# Minibinder interface with a Xylariales DUF4267 domain-containing protein

Target sequence: MPSLLSVTDIAARTLGCVLVWSNYWWITGPVEAAKTFGIPDVTTPREAQLGLGIGGRNAAAGLAVLALSLTGQRRAVGTLFACWTLVGFTDIGICLMPGNNHVSYHFPATIAVAAVALAHLLV

Starting binder (64 residues): MKKLTKEELKLAVNFFKIVMAAAGGPPPPPGQKLALEFFLAVITEGDDEEVEEAEEVVEELEEE

A model of the two together, with the target as the first chain:
Amino acid sequence: MPSLLSVTDIAARTLGCVLVWSNYWWITGPVEAAKTFGIPDVTTPREAQLGLGIGGRNAAAGLAVLALSLTGQRRAVGTLFACWTLVGFTDIGICLMPGNNHVSYHFPATIAVAAVALAHLLV
Amino acid sequence: MKKLTKEELKLAVNFFKIVMAAAGGPPPPPGQKLALEFFLAVITEGDDEEVEEAEEVVEELEEE
Repeated sequence: MPSLLSVTDIAARTLGCVLVWSNYWWITGPVEAAKTFGIPDVTTPREAQLGLGIGGRNAAAGLAVLALSLTGQRRAVGTLFACWTLVGFTDIGICLMPGNNHVSYHFPATIAVAAVALAHLLV
Repeated sequence: MKKLTKEELKLAVNFFKIVMAAAGGPPPPPGQKLALEFFLAVITEGDDEEVEEAEEVVEELEEE
């Protein structure tokens, strides 16, 4: 039977790893990554250029989560993810702009980050 | 994190695969295998015995 501590650590480390590896997608295919994000009108690398910054920031946050989780700093993980929900709401806002899509992707992702944050702050 | 049970390792591998699929769509390059290996190192905290058990779990899940 999985312990609550193990489940929350697994969740945080999963999200952290996904954040790190999202940078691989932004670096290797920024146009495709932008479309997956929810901006379908991006067709050239020039248009996707700021996406490289998104990938880098994702990787930085993911590495921070992993380092904090691996060193047992659960409250710091919770604080980081709580602040990271701002990114989720910003992304939802972008995807609500005319011509964009994938709000149905970003909303559950934001809820998942918030839930992991709360679990680390309360447990 | 305490040493994971086999049940917890199965949960971790399955959850990671589901979330990766949801997050990226199909990332067919070799990066998927490397991402999983990186994840296994993170959740086992590099303990050789746990890594070996986690790799066995991955093989079991791939056999369906």

## The site

The site on this DUF4267 domain-containing protein is largely helical and nonpolar, running from the target's N-terminus past Ile10, Arg13, Thr14 and Cys17 to Trp21 and Trp25. The starting binder covers it with two helices, and binder Glu45 forms a salt bridge with target Arg13. All structures and effects here are computed, with predicted complexes scored at the interface rather than measured.

## The helical face

The mutant carrying M20R and G31T scores far below the starting design, with no reliable pose. Binder Met20 originally rests on target Val18 and Trp25, a greasy surface that may suit charged arginine poorly, while Gly31 only grazes target Trp21.

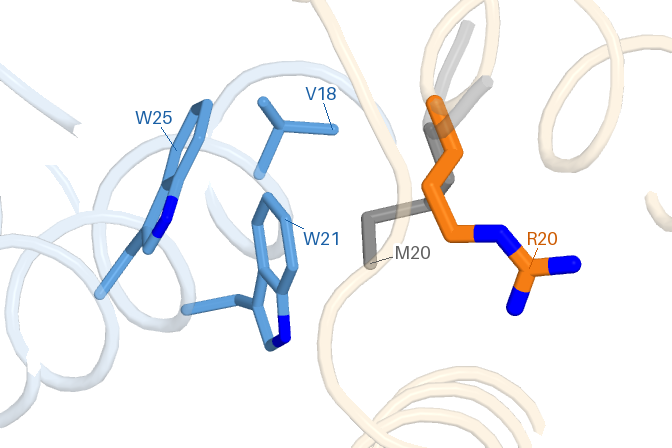
M20R beside target Val18, Trp21 and Trp25, with the old side chain gray, the new one orange and target residues blue. The close-ups each come from a single predicted structure, whose polar contacts are dashed; some don't hold up in repeat predictions, and the text doesn't count them.

Together, E8G, F15L, F39V and E45R are predicted to be strongly deleterious. No dependable complex emerges. Likely costs include binder Glu8's hydrogen bonds to target Ser3 and Ser6, and the salt bridge to target Arg13.

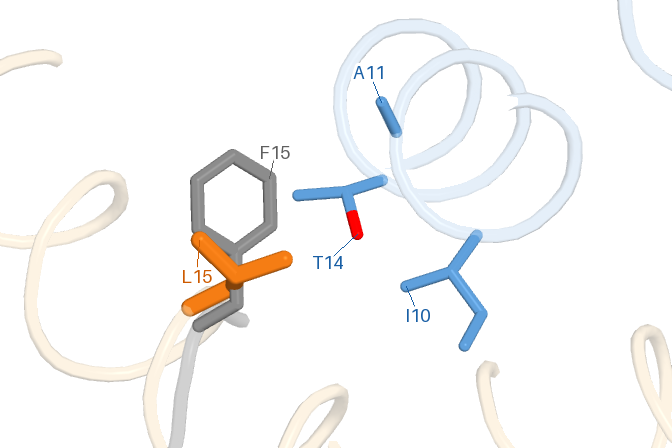
F15L, superimposed on the earlier pose, with target Ile10, Ala11 and Thr14.

For E8P, F15N, L34I and F38H, the predicted effect is also sharply negative, and the pose is uncertain. Polar side chains replace binder phenylalanines that cover target Ala11, Thr14, Cys17 and Leu66, plausibly weakening the hydrophobic packing.

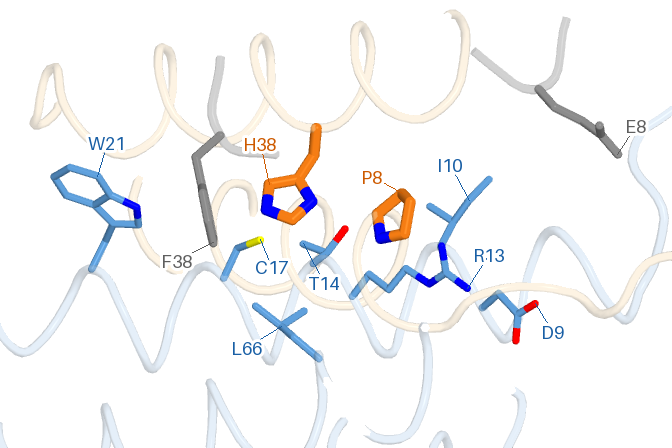
E8P and F38H, overlaid on the earlier pose, near target residues including Ile10, Cys17 and Leu66.

## The connecting loop and polar contacts

F15L, G25M, P27L and F39Y are jointly predicted to boost binding. The binder's loop gains a foothold, with Met25 reaching target Trp25, Ala33 and Thr36, and Leu27 lying against target Tyr24 and Trp25. Binder Leu15 still touches target Thr14, while Tyr39 retains the ring's packing and adds a hydrogen bond to that threonine. Credit cannot be divided, but all four replacements enter the running best.

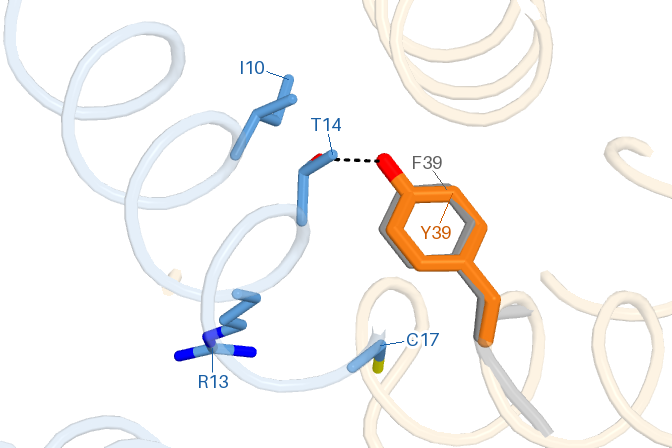
F39Y with target Ile10, Arg13, Thr14 and Cys17.

The E8I, E45R mutant scores far below the running best. Binder Ile8 loses glutamate's hold near the target's N-terminus, and Arg45 puts a positive charge beside target Arg13, probably turning attraction into repulsion.

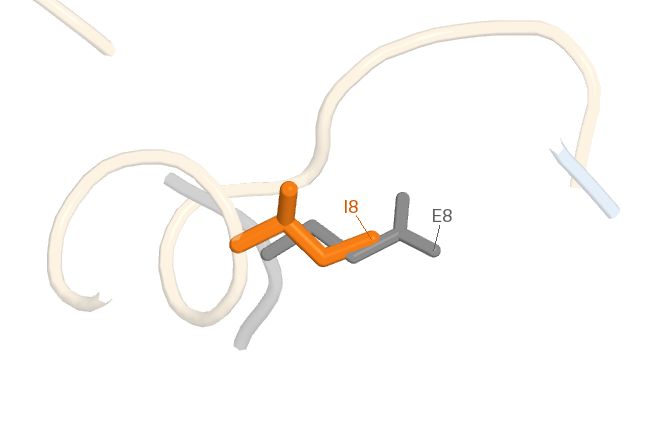
E8I, with the old binder overlaid on the new pose and no target residue near enough to draw.

Combining E7P, L27K, P28V and Y39H is predicted to diminish binding greatly. The model cannot place this mutant reliably. The replacements disturb binder Glu7's hydrogen bond to the target Met1 backbone, the loop's packing on target Tyr24, and the tyrosine at target Thr14, any of which could matter.

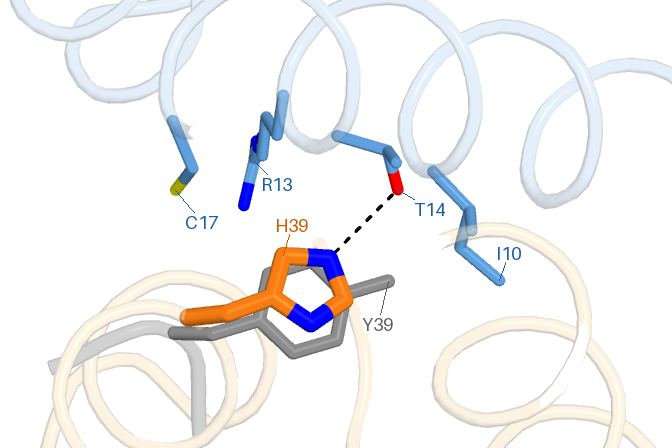
Y39H with target Ile10, Arg13, Thr14 and Cys17.

L15M with L27D is predicted to be deleterious. Binder Met15 extends to target Ile10 and Ala11, but Asp27 lets go of target Tyr24 and Trp25. A short, charged side chain seems a poor partner for these rings.

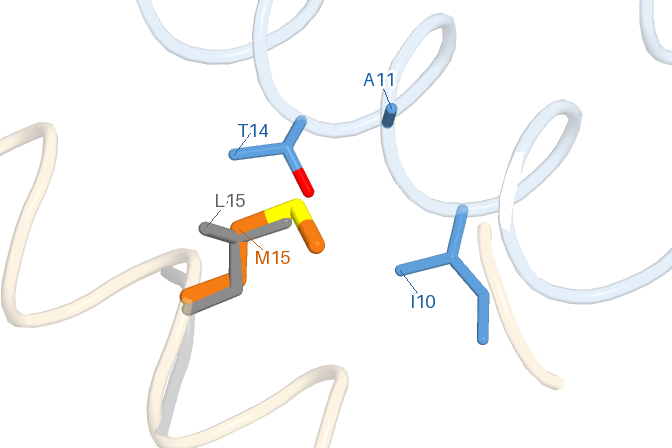
L15M with target Ile10, Ala11 and Thr14.

## The first helix and the target's N-terminus

A large negative effect is predicted for L4M, A12Y, G24Q and A35I. Each new side chain touches the target, yet binder Met1 loses target Asp9 and Arg13, and binder Phe16 settles on target Cys17 and Val18. The added bulk may shift how the helix sits.

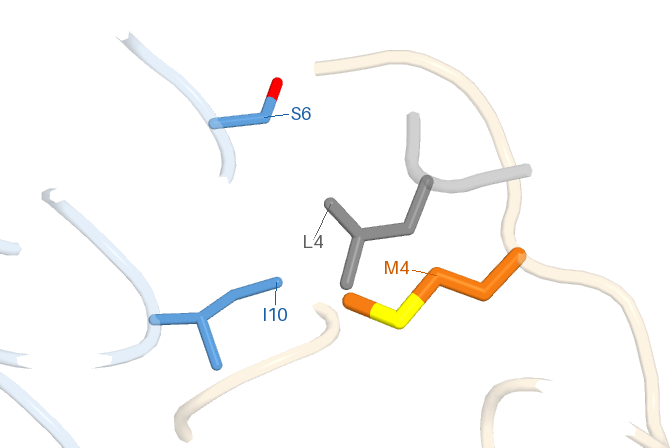
L4M with target Ser6 and Ile10.

The L11M, G24M mutant scores below the running best. Binder Met11 trades target Pro2 for Val7 and Ile10, binder Met24 rests on target Thr36, and binder Glu45 leaves target Leu70. These exchanges do not clearly explain the decline.

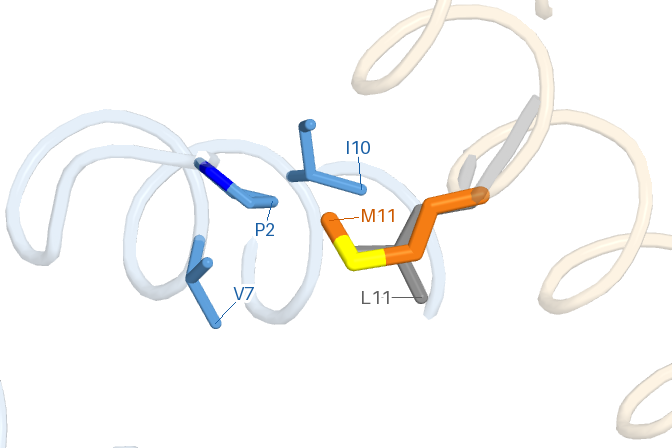
L11M with target Pro2, Val7 and Ile10.

A12P and V51L together are predicted to be highly beneficial. Binder Pro12 sits on target Ile10 as alanine does, and Leu51 makes no lasting target contact. Nearby, binder Met1 gains target Ser6 and Ile10, and binder Glu8 takes over from Glu7 against target Met1. Proline's constrained backbone may reposition this end of the binder. Both replacements carry forward.

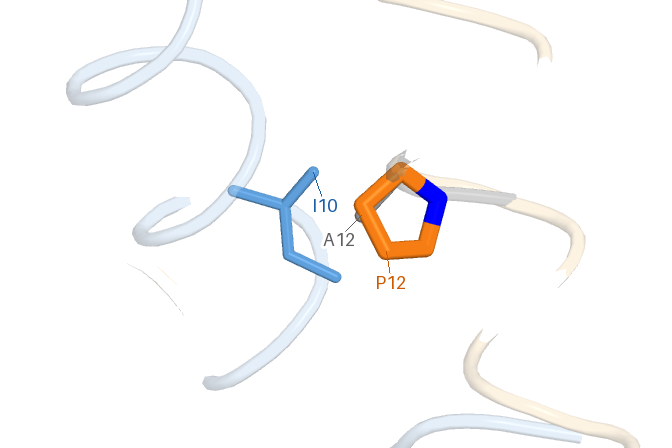
A12P with target Ile10.

Pairing the reversion P12A with A23S is predicted to diminish binding. Binder Ser23 only brushes the target, while binder Met1 leaves target Ile10 and binder Glu7 returns to target Met1. Since Leu51 is still present, this reversal suggests that proline supports the rearranged contacts.

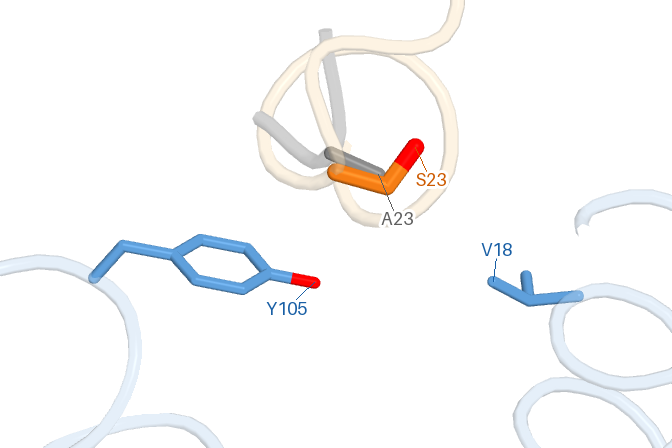
A23S with target Val18 and Tyr105.

E8M plus L34M scores far below the running best. Binder Met34 still lies on target Trp21, but Met8 loses target Met1 and Pro2, and binder Met1 slips off target Ser6, Asp9 and Ile10. As with isoleucine, a nonpolar residue at binder position 8 appears unable to hold this end.

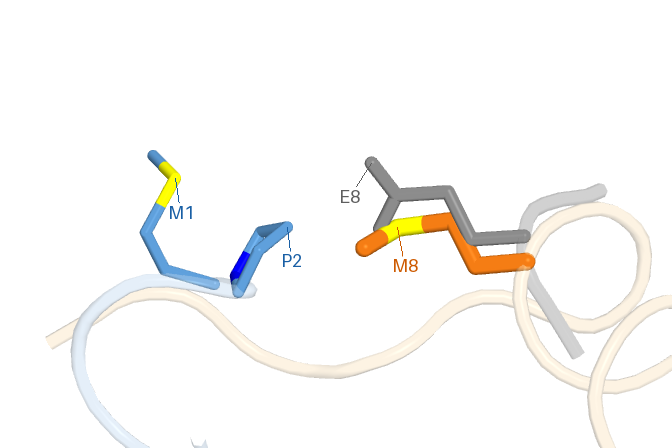
E8M with target Met1 and Pro2, the old binder superimposed on the new pose.

## The second helix and the loop's edge

The predicted effect of E8Q, L11T, L34A and I43Y is strongly negative, with no trustworthy pose. The replacements remove binder Glu8's charge, shrink side chains facing target Pro2 and Trp21, and introduce a large ring beside target Ile10 and Arg13. Their separate effects are unresolved.

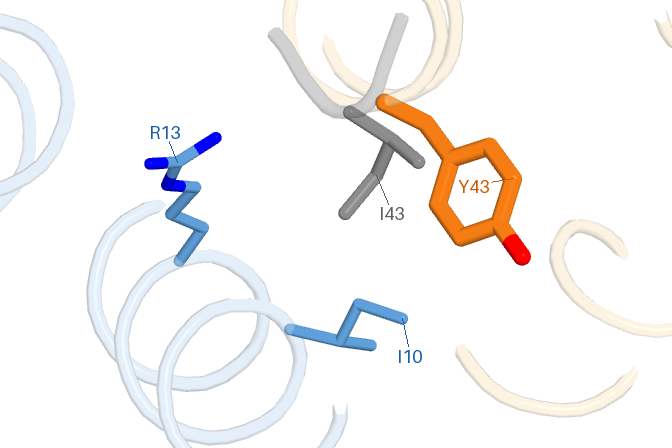
I43Y with target Ile10 and Arg13.

L27A and V42G are jointly predicted to be deleterious. Binder Ala27 no longer reaches target Tyr24. Binder Gly42 keeps the backbone hydrogen bond to target Arg13 but gives up valine's packing there and on target Leu66, so lost nonpolar surface is a likely cause.

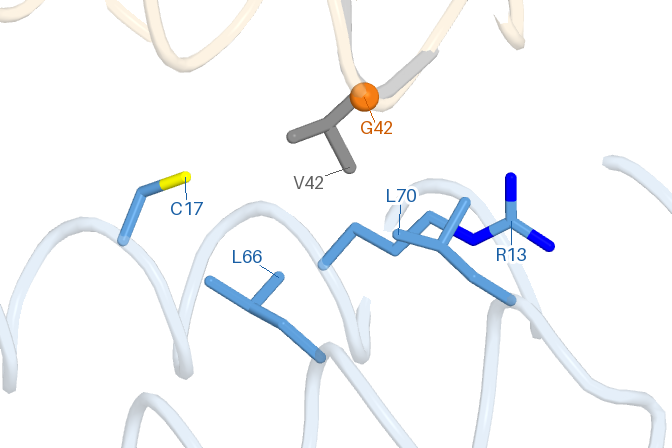
V42G with target Arg13, Cys17, Leu66 and Leu70.

The mutant with E8A, F16M, A23S and G24L scores far below the running best and has no well-defined pose. Binder positions 16, 23 and 24 touch the target only lightly beforehand, making the loss of Glu8 a suspect, though not an isolated one.

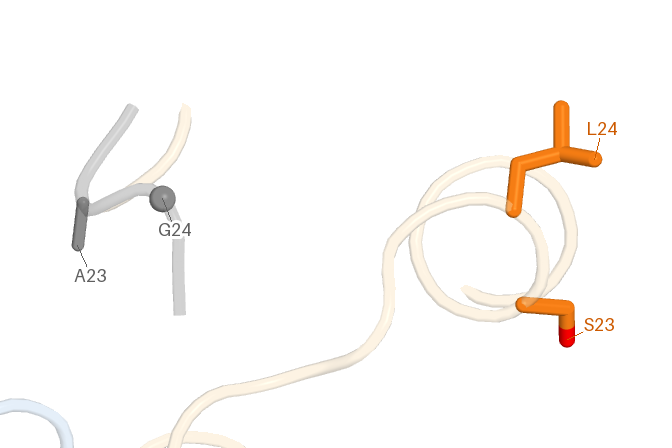
A23S and G24L, overlaid on the earlier pose, with no target residue near enough to draw.

A23S with P30E is predicted to boost binding. Binder Ser23 forms a backbone hydrogen bond with target Tyr105, where alanine merely skims target Trp25 and Thr36, and binder Met25 gains target Trp21. Binder Glu30 has no stable target contact. Serine also appears in lower-scoring mutants, so any benefit may depend on its companions. Both replacements are kept.

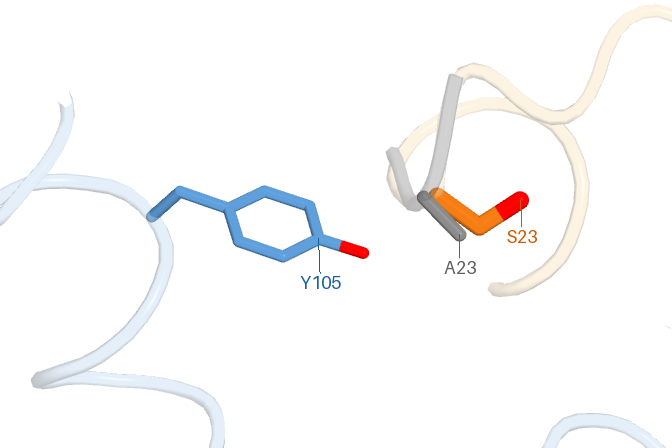
A23S with target Tyr105.

## The overall best design

This last mutant is the overall best, scoring far above the start with a confidently predicted interface. It carries A12P, F15L, A23S, G25M, P27L, P30E, F39Y and V51L.

Final sequence: MKKLTKEELKLPVNLFKIVMAASGMPLPPEGQKLALEFYLAVITEGDDEELEEAEEVVEELEEE

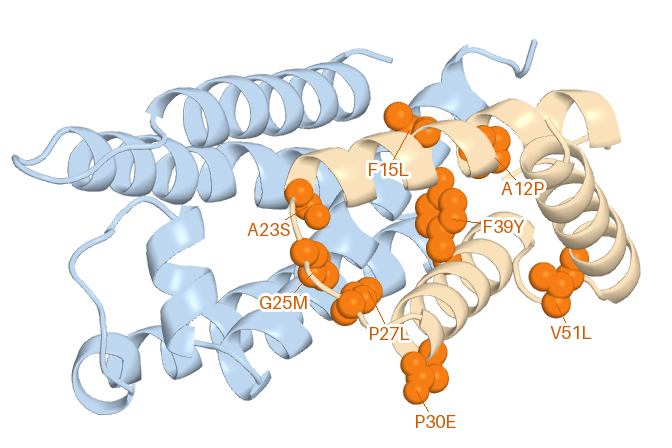
The final complex, with the target pale blue, the binder pale orange and side chains differing from the start as orange spheres.

## What the target wants

Every mutant combines replacements, so preferences at single positions are inferences. At the target's N-terminus and Ile10, the predictions favor binder Met1, Glu8, Leu11 and Pro12. Along the middle, they favor nonpolar binder Leu15, Val19, Leu34, Phe38, Val42 and Ile43, with Tyr39 offering both a ring and a hydrogen bond to target Thr14. Target Arg13 is best matched by an acidic partner, binder Glu45.

At the aromatic patch of target Trp21, Tyr24 and Trp25, the predictions favor sizeable hydrophobic loop residues, binder Met25 and Leu27, with Ser23 beside target Tyr105.

The changes to avoid on the binder are replacing Glu8, placing a positive charge at 45, and making 27 charged or small. Stripping the side chain from 42 and enlarging Gly24 also occur only in mutants predicted to bind less well.